Mutational analysis of a minibinder against an Xre-like antitoxin

The target is an antitoxin Xre-like helix-turn-helix domain-containing protein from Gammaproteobacteria, possibly a single domain of it. The site is a mostly helical surface that mixes hydrophobic and polar side chains with several arginines.

Target sequence: MSATLQVAAFSKDQCTTGLRAAVNILDKWQATTEQACRILRISRSTHARAKLRNADWSVSLDPDQMQRISFILNIHAALRLIFDNPENTYGFPGMPNHNEFFNGRSPLEVMAQGDMISLYETFRRIDSLRGAQW

Starting design, a 71-residue minibinder: MSDDDDDDDDDDEIYQGMDGETFLALLRDGFRYVGSRFREEDAEALMRRILRHIDPDSPLARALLAAARRQ

Backbone model:
């Protein structure tokens, strides 16, 4: 690696804190355990441990998993800017969306396909709502 | 004052234990993936948006609101 990339510099504490945030967000979006695990590429046991918030537990995650966490946080931030209330902030990802990209699927269903492109494009579409009309 | 408590409580729980530097690093990380996969100039523009979000007044909402600075 050139002197540029420090992606592997996330400490266990940062991975753990980021994972807990992402899992909590997905739970508030009403993702099933299976959807959340596909989106973040984590095992069911890792998902369950992240939800327990036990101070004694920590985890190391690979760069792909951390980038998935990153996009969940970015989508949450965008939704918080778009919507004034929790019902919409946390309900929108589970609702069928008739935008051409979602094509009747919910944003959550698209993200649960498990590939990074679906996750990134979901973020792009949601982020664009702040500066453009639907 | 009390108008914001319910929304802030959710964010406090979600982001418990996360300082601003970690928050920014996490938000930024996915955009480096995009740069490695698609185009570096697109990723740089997105990363620049994220890096401008080191102002955590309304921590999460402000992080992406400042994305409006993209030029």
């Amino acid at each position: 690696m050139s002197a540029t990339l420090q992606v592997a510099a996330f400490s266990k504490d940062q991975c753990t804190t980021g994972l807990r945030a992402a899992v909590n967000i997905l739970d508030k979006w009403q993702a099933t355990t299976e959807q959340a695990c596909r989106i973040l590429r984590i095992s069911r046991s890792t998902h369950a441990r992240a939800k327990l918030r036990n101070a004694d537990w920590s985890v190391s995650l690979d760069p792909d998993q951390m980038q998935r966490i990153s996009f969940i946080l970015n989508i949450h931030a965008a939704l918080r800017l778009i919507f004034d209330n929790p019902e919409n902030t946390y309900g929108f990802p589970g609702m069928p969306n008739h935008n051409e990209f979602f094509n009747g699927r919910s944003p959550l269903e698209v993200m649960a396909q498990g590939d990074m492109i679906s996750l990134y494009e979901t973020f792009r579409r949601i982020d664009s709502l702040r500066g453009a009309q639907w | 004052m009390s108008d914001d408590d319910d929304d802030d409580d959710d964010d406090d729980e979600i982001y418990q234990g996360m300082d601003g530097e970690t928050f920014l690093a996490l938000l930024r990380d996915g955009f480096r993936y995009v740069g490695s996969r698609f185009r570096e100039e697109d990723a740089e523009a997105l990363m620049r948006r994220i890096l401008r979000h080191i102002d955590p007044d309304s921590p999460l909402a402000r992080a992406l609101l400042a994305a409006a600075r993209r030029q």

All structures and effects on binding are computed, not measured. Each mutant is made from the running best, initially the starting design, and mutations always refer to the binder.

The first mutant is I14H+M18N+D29V. In the binder's N-terminal loop, Ile14 lies against target Ala21, Asn24, Ile25, Lys28 and Tyr90, and Met18 against target Thr17. Asp29, in binder helix 1, touches target Phe10 and hydrogen-bonds to the Gln67 backbone. Predicted affinity goes down. The mutant has no reliably placed binding mode, so the cause is uncertain, though making two hydrophobic contact residues polar may contribute.

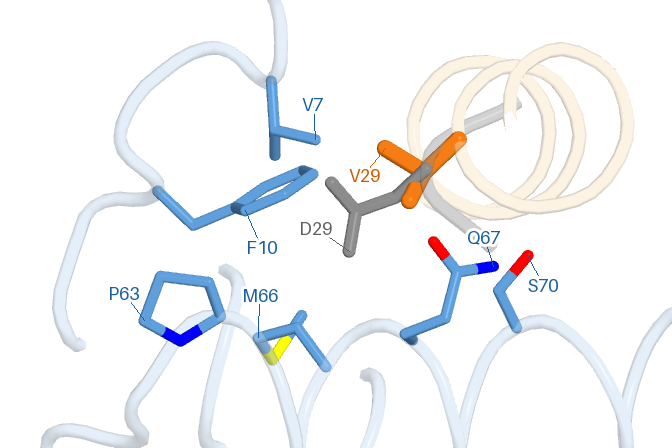
D29V near target Phe10, Gln67 and Ser70, with the old side chain gray, the new one orange and target residues blue. Only one of the repeated predictions is pictured each time, with dashes for its possible hydrogen bonds; some don't hold up in repeat predictions, and the text doesn't count them.

I14V+F31H+F38E shortens the same isoleucine and replaces binder Phe31, which rests on target Asn74 and Phe123, and binder Phe38, which grazes target Tyr120. The expected effect on affinity is detrimental. No dependable complex emerges. All three mutations remove hydrophobic surface, a plausible cost that cannot be assigned to any one.

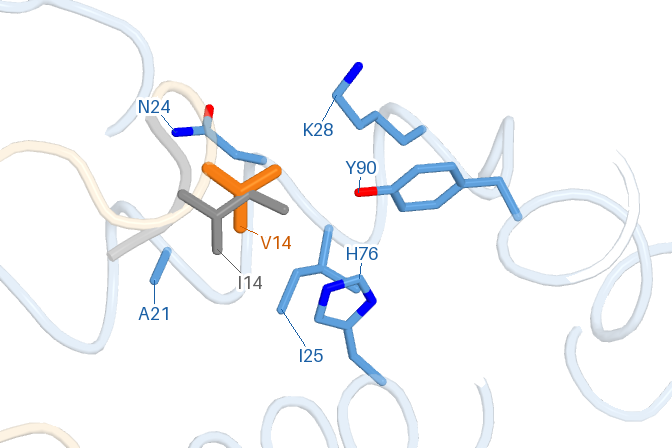
I14V among target Ala21, Ile25, Lys28 and Tyr90.

R32I+F38E pairs the same glutamate with replacement of binder Arg32, a helix 1 residue touching target Val7. With these mutations, modelled binding weakens. The binder's placement is again unresolved, leaving no contacts to explain the result.

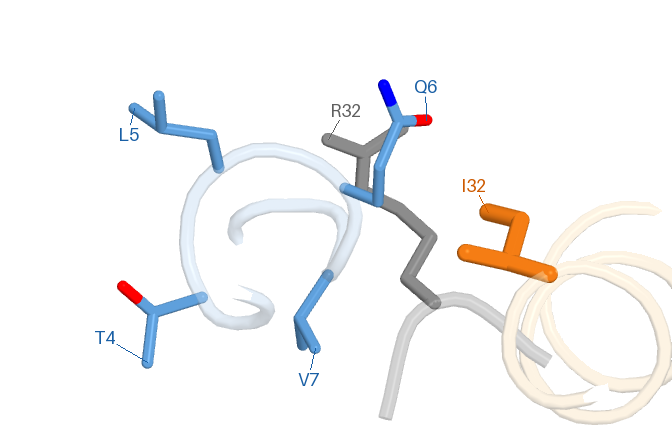
R32I beside target Leu5, Gln6 and Val7.

I14W+L60T enlarges the loop residue facing target Ile25 and Tyr90 and changes Leu60, in binder helix 3, which has no stable target contact. Predicted affinity falls, and the binding mode is uncertain. Tryptophan may be too bulky here, or threonine may destabilize the binder's helix.

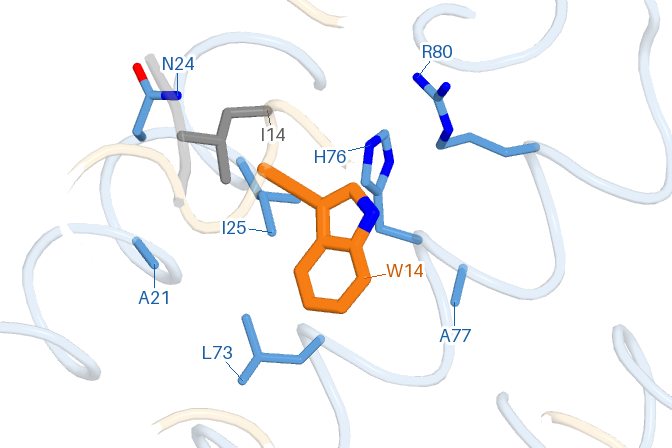
I14W with target Ala21, Ile25, His76 and Arg80.

G17L+A25L places leucines at binder Gly17, a loop residue that skims target Thr17, and binder Ala25, which meets target Phe10 from helix 1. The computed effect on affinity is unfavorable, so the starting design remains the running best. These positions may need small residues, but there is no trustworthy pose to confirm it.

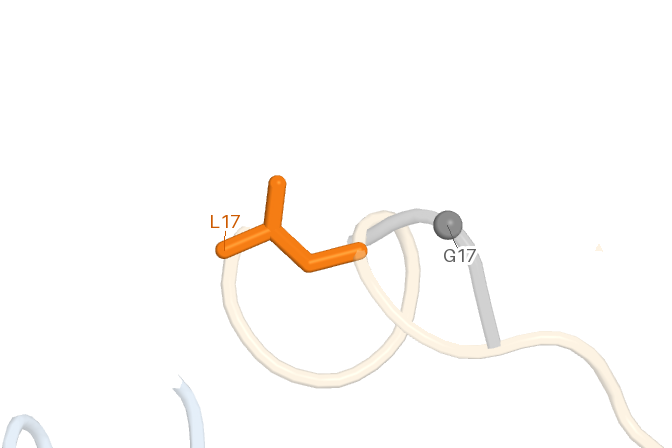
G17L, with no target residue near enough to be drawn.

D29Q+R32A+Y33A+L46I revisits binder Asp29 and Arg32, the neighbors of target Phe10 and Val7. It also trims binder Tyr33, which lies on target Gln67 and Met116, and changes Leu46 in binder helix 2, which lacks a steady partner. When these are applied, binding is predicted to strengthen greatly, and the mutant becomes the running best. The binder shifts on the target. Its Gln29 fits against target Phe10, Gln67 and Ser70 and hydrogen-bonds to Gln67, its Ala33 meets target Phe71, and its Ile46 reaches target Ala77 and Leu81. Binder Leu26 gains packing with target Ile69 and Ser70. Removing two bulky side chains and a negative charge may let helix 1 seat better, although no single mutation can be credited.

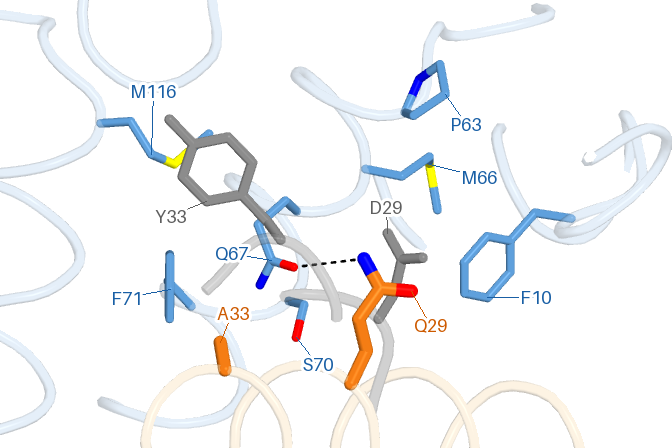
D29Q and Y33A with target Phe10, Gln67, Ser70 and Phe71.

L26I+Q29M+V34A alters binder helix 1, where Leu26 sits among target Phe10, Ile69, Ser70 and Leu73, Gln29 bonds to target Gln67, and Val34 touches target Tyr120, Phe123 and Arg124. Predicted affinity drops sharply. Binder Ile26 trades target Ile69 for Met66 and loses a backbone hydrogen bond to target Asn74, while binder Ala34 no longer reaches target Arg124. Binder Met29 keeps the packing but lacks the amide for the hydrogen bond, one plausible source of the loss.

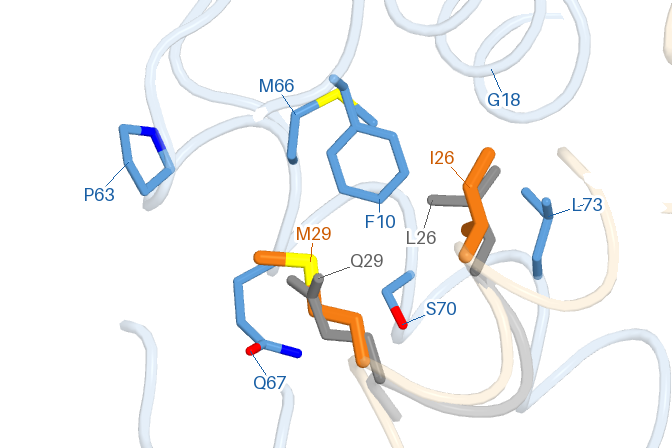
L26I and Q29M with target Phe10, Met66, Gln67 and Leu73.

E13R+L26Y+I46L changes binder Glu13, a loop residue loosely near target Asn24 and Arg53, along with Leu26 in its pocket and Ile46 on target Ala77 and Leu81. The expected effect on affinity is harmful. Binder Tyr26 adds contacts with target Gly18 and Met66 and a hydrogen bond to the Gln14 backbone, and binder Leu46 keeps both partners. However, binder Leu27 loses its backbone bond to target Asn74, so the larger ring may displace the helix.

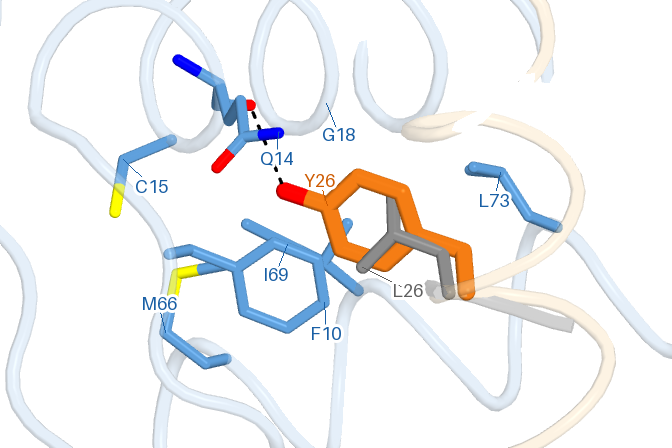
L26Y among target Phe10, Gln14, Gly18 and Met66.

E13P+I46V changes the same peripheral glutamate and shortens the isoleucine spanning target Ala77 and Leu81. With this pair, modelled binding weakens greatly. Binder Val46 retains only target Leu81, binder Ile14 leaves target His76, and binder Arg52 approaches the like charge of target Arg80. Either reduced helix 2 packing or a loop constrained by proline could be responsible.

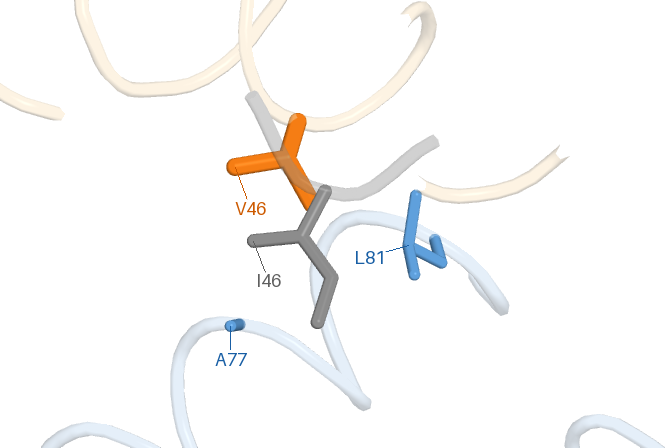
I46V beside target Ala77 and Leu81.

E21M+L26I+D42M+I50L changes binder Leu26 in its pocket and Glu21, which brushes target Gln14. In binder helix 2, it replaces Asp42, salt-bridged to target Arg130, and Ile50, which leans on target Arg80. Predicted affinity is far lower. The salt bridge disappears, neither Met21 nor Leu50 holds a target contact, and binder Gln29 loses its bond to target Gln67. The mutant appears to surrender polar interactions for little new packing.

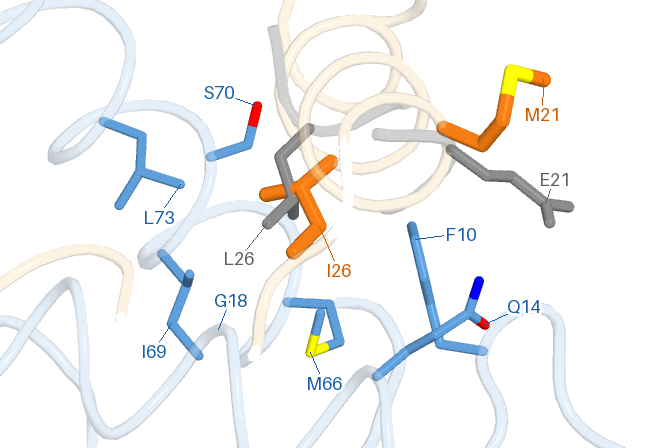
L26I and E21M with target Phe10, Gln14, Met66 and Leu73.

F31Y+V34A changes binder Phe31, now resting on target Phe123, and binder Val34, against target Tyr120, Phe123 and Arg124. The computed effect on affinity is beneficial, and this becomes the running best. Binder Tyr31 contacts target Asn74 and Phe123 and hydrogen-bonds to Arg130, while binder Ala34 keeps valine's partners. The hydroxyl probably helps by adding a polar bond without sacrificing the ring, though the two mutations are not separated.

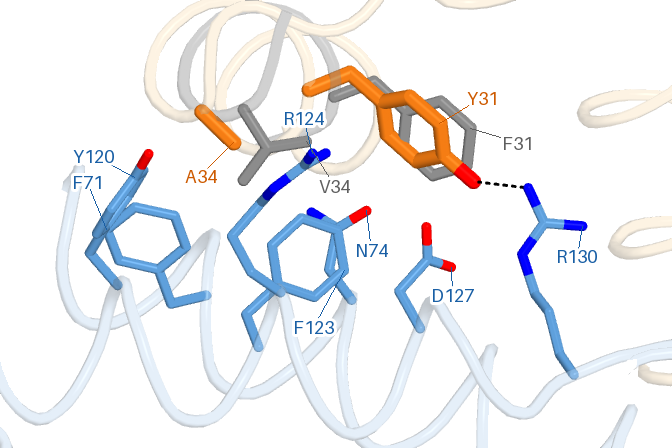
V34A and F31Y with target Asn74, Tyr120, Phe123 and Arg130.

Q16A+Q29D+Y31F+A33F replaces binder Gln16, a loop residue loosely near target Thr17 and Arg20, and binder Gln29, Tyr31 and Ala33, which engage target Gln67, Arg130 and Phe71, respectively. Once these are applied, binding is expected to weaken markedly. Binder Asp29 makes only glancing contact, and the hydrogen bonds from positions 29 and 31 vanish. Binder Phe33 spreads over target Gln67, Phe71, Met116 and Tyr120, apparently without compensating.

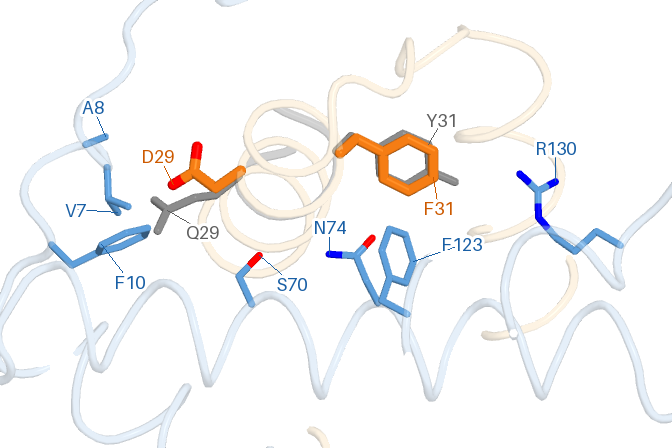
Q29D and Y31F with target Phe10, Ser70, Phe123 and Arg130.

D10E+M18I+Q29M+G30N changes binder Asp10, marginally near target Lys28 and Arg80, and binder Met18, on target Thr17 and Leu73. It also replaces binder Gln29, bonded to target Gln67, and Gly30, whose backbone bonds to target Ser70. Predicted affinity falls steeply, and the binder cannot be placed reliably. A side chain at position 30 may obstruct the close approach of helix 1, compounding the loss of glutamine.

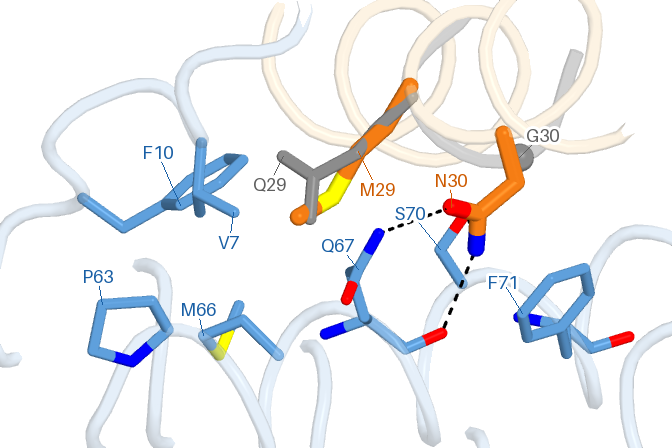
Q29M and G30N with target Phe10, Gln67, Ser70 and Phe71.

Y15F+G17S+L26A+A34V alters binder Tyr15, hydrogen-bonded to target His76, Gly17 near target Thr17, Leu26 in its pocket, and Ala34 beside target Tyr120. The expected effect on affinity is strongly detrimental. Binder Ala26 keeps its backbone bonds but loses all side-chain packing, and binder Phe15 touches target His76 without bonding. Contacts at positions 17 and 34 change little. The emptied pocket is a likely cause, possibly together with the missing hydroxyl.

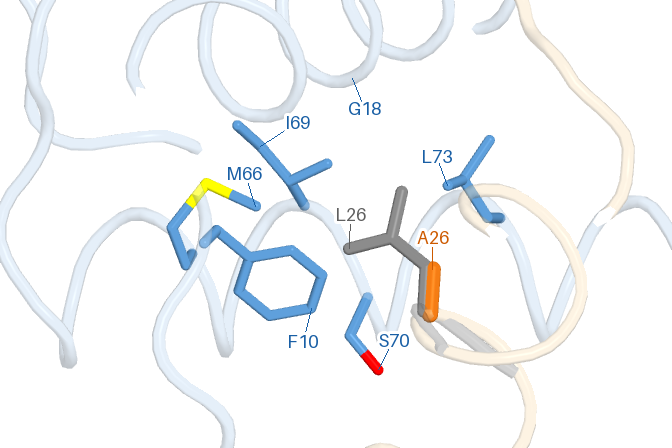
L26A among target Phe10, Ile69, Ser70 and Leu73.

A45R+R49E+I50T changes binder helix 2. Its Ala45 grazes target Leu81, and its Ile50 touches target Arg80. Its Arg49 lies on both, bonds to the Arg80 backbone and forms a salt bridge with target Asp84. With these mutations, binding is predicted to strengthen, giving a new running best. Binder Glu49 keeps only the packing, Thr50 has no steady target contact, and binder Tyr31 gains a hydrogen bond to target Asp127. That bond, or an acid near target Arg80, may help. The contacts do not fully explain the gain, since polar bonds are lost and binder Arg45 sits near the like charge of target Arg130.

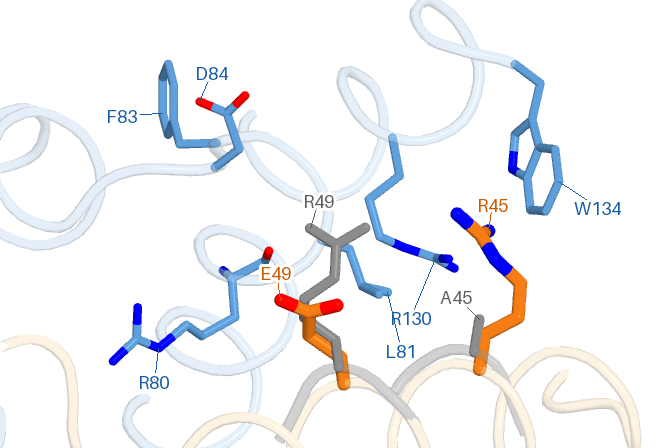
R49E and A45R with target Arg80, Leu81, Asp84 and Arg130.

L26I+R37P+D57S combines the pocket substitution with changes at binder Arg37 and Asp57, loop residues without stable target contacts. Predicted affinity is about flat, and the running best is retained. Binder Ile26 again exchanges target Ile69 for Met66 and loses the Asn74 bond. Isoleucine thus seems tolerable here, suggesting that accompanying mutations drive the earlier losses with L26I.

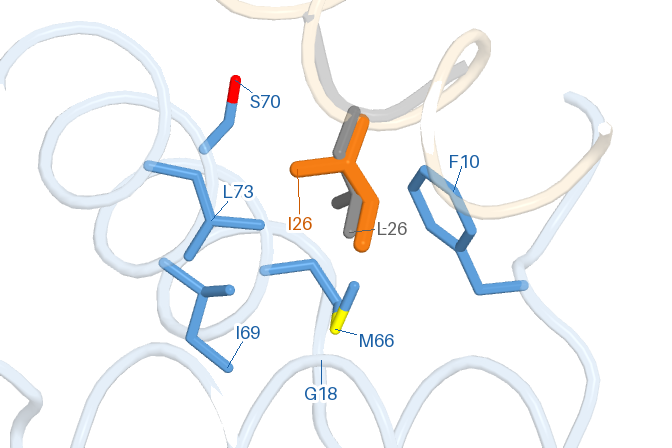
L26I among target Phe10, Met66, Ile69 and Leu73.

D11E+Q16E+L26I+Q29M changes binder Asp11, which pairs with target Arg80 and Tyr90, and the peripheral Gln16, along with binder Leu26 and Gln29 beside target Phe10. The computed effect on affinity is severely detrimental. Binder Glu11 preserves both interactions, but binder Asp9 loses target Arg80 and Pro86, and binder Met29 makes no hydrogen bond to target Gln67. Every mutant containing Q29M fares far worse, which implicates that mutation, although it is never tested alone.

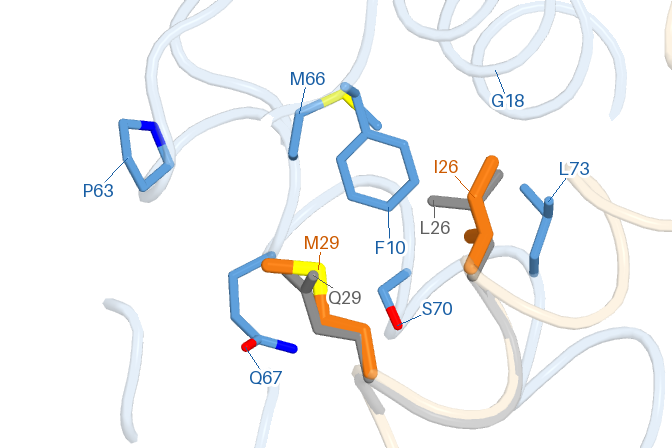
L26I and Q29M with target Phe10, Met66, Gln67 and Ser70.

The best design overall carries D29Q+F31Y+R32A+Y33A+V34A+A45R+L46I+R49E+I50T. Its interface is confidently modelled, and its predicted binding is far better than that of the starting design.

Final sequence: MSDDDDDDDDDDEIYQGMDGETFLALLRQGYAAAGSRFREEDAERIMRETLRHIDPDSPLARALLAAARRQ

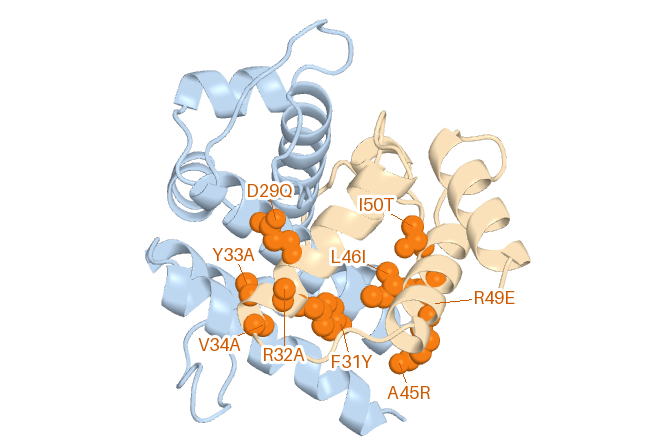
The final complex, with the target pale blue, the binder pale orange and side chains that differ from the start as orange spheres.

Against this target, the predictions favor a closely seated helix 1 whose backbone hydrogen-bonds to target Ser70 and Asn74. On that helix they favor a leucine-sized aliphatic residue at 26 for target Phe10 and Leu73, glutamine at 29 for target Gln67, and tyrosine at 31 to pack against target Phe123 while bonding to Asp127 and Arg130. Glycine at binder position 30 and small residues at 33 and 34 complete this face.

On the flanks, the favored binder keeps Ile14 against target Ile25 and Tyr90, Tyr15 bonded to target His76, and isoleucine at 46. Its acidic residues at 9, 11, 13 and 42 pair with target Arg80, Arg53 and Arg130. With the caveat that mutations are only tested in groups, the predictions disfavor alanine or tyrosine at 26, methionine or aspartate at 29, added bulk at 30 or 33, and replacement of binder Ile14 or Asp42.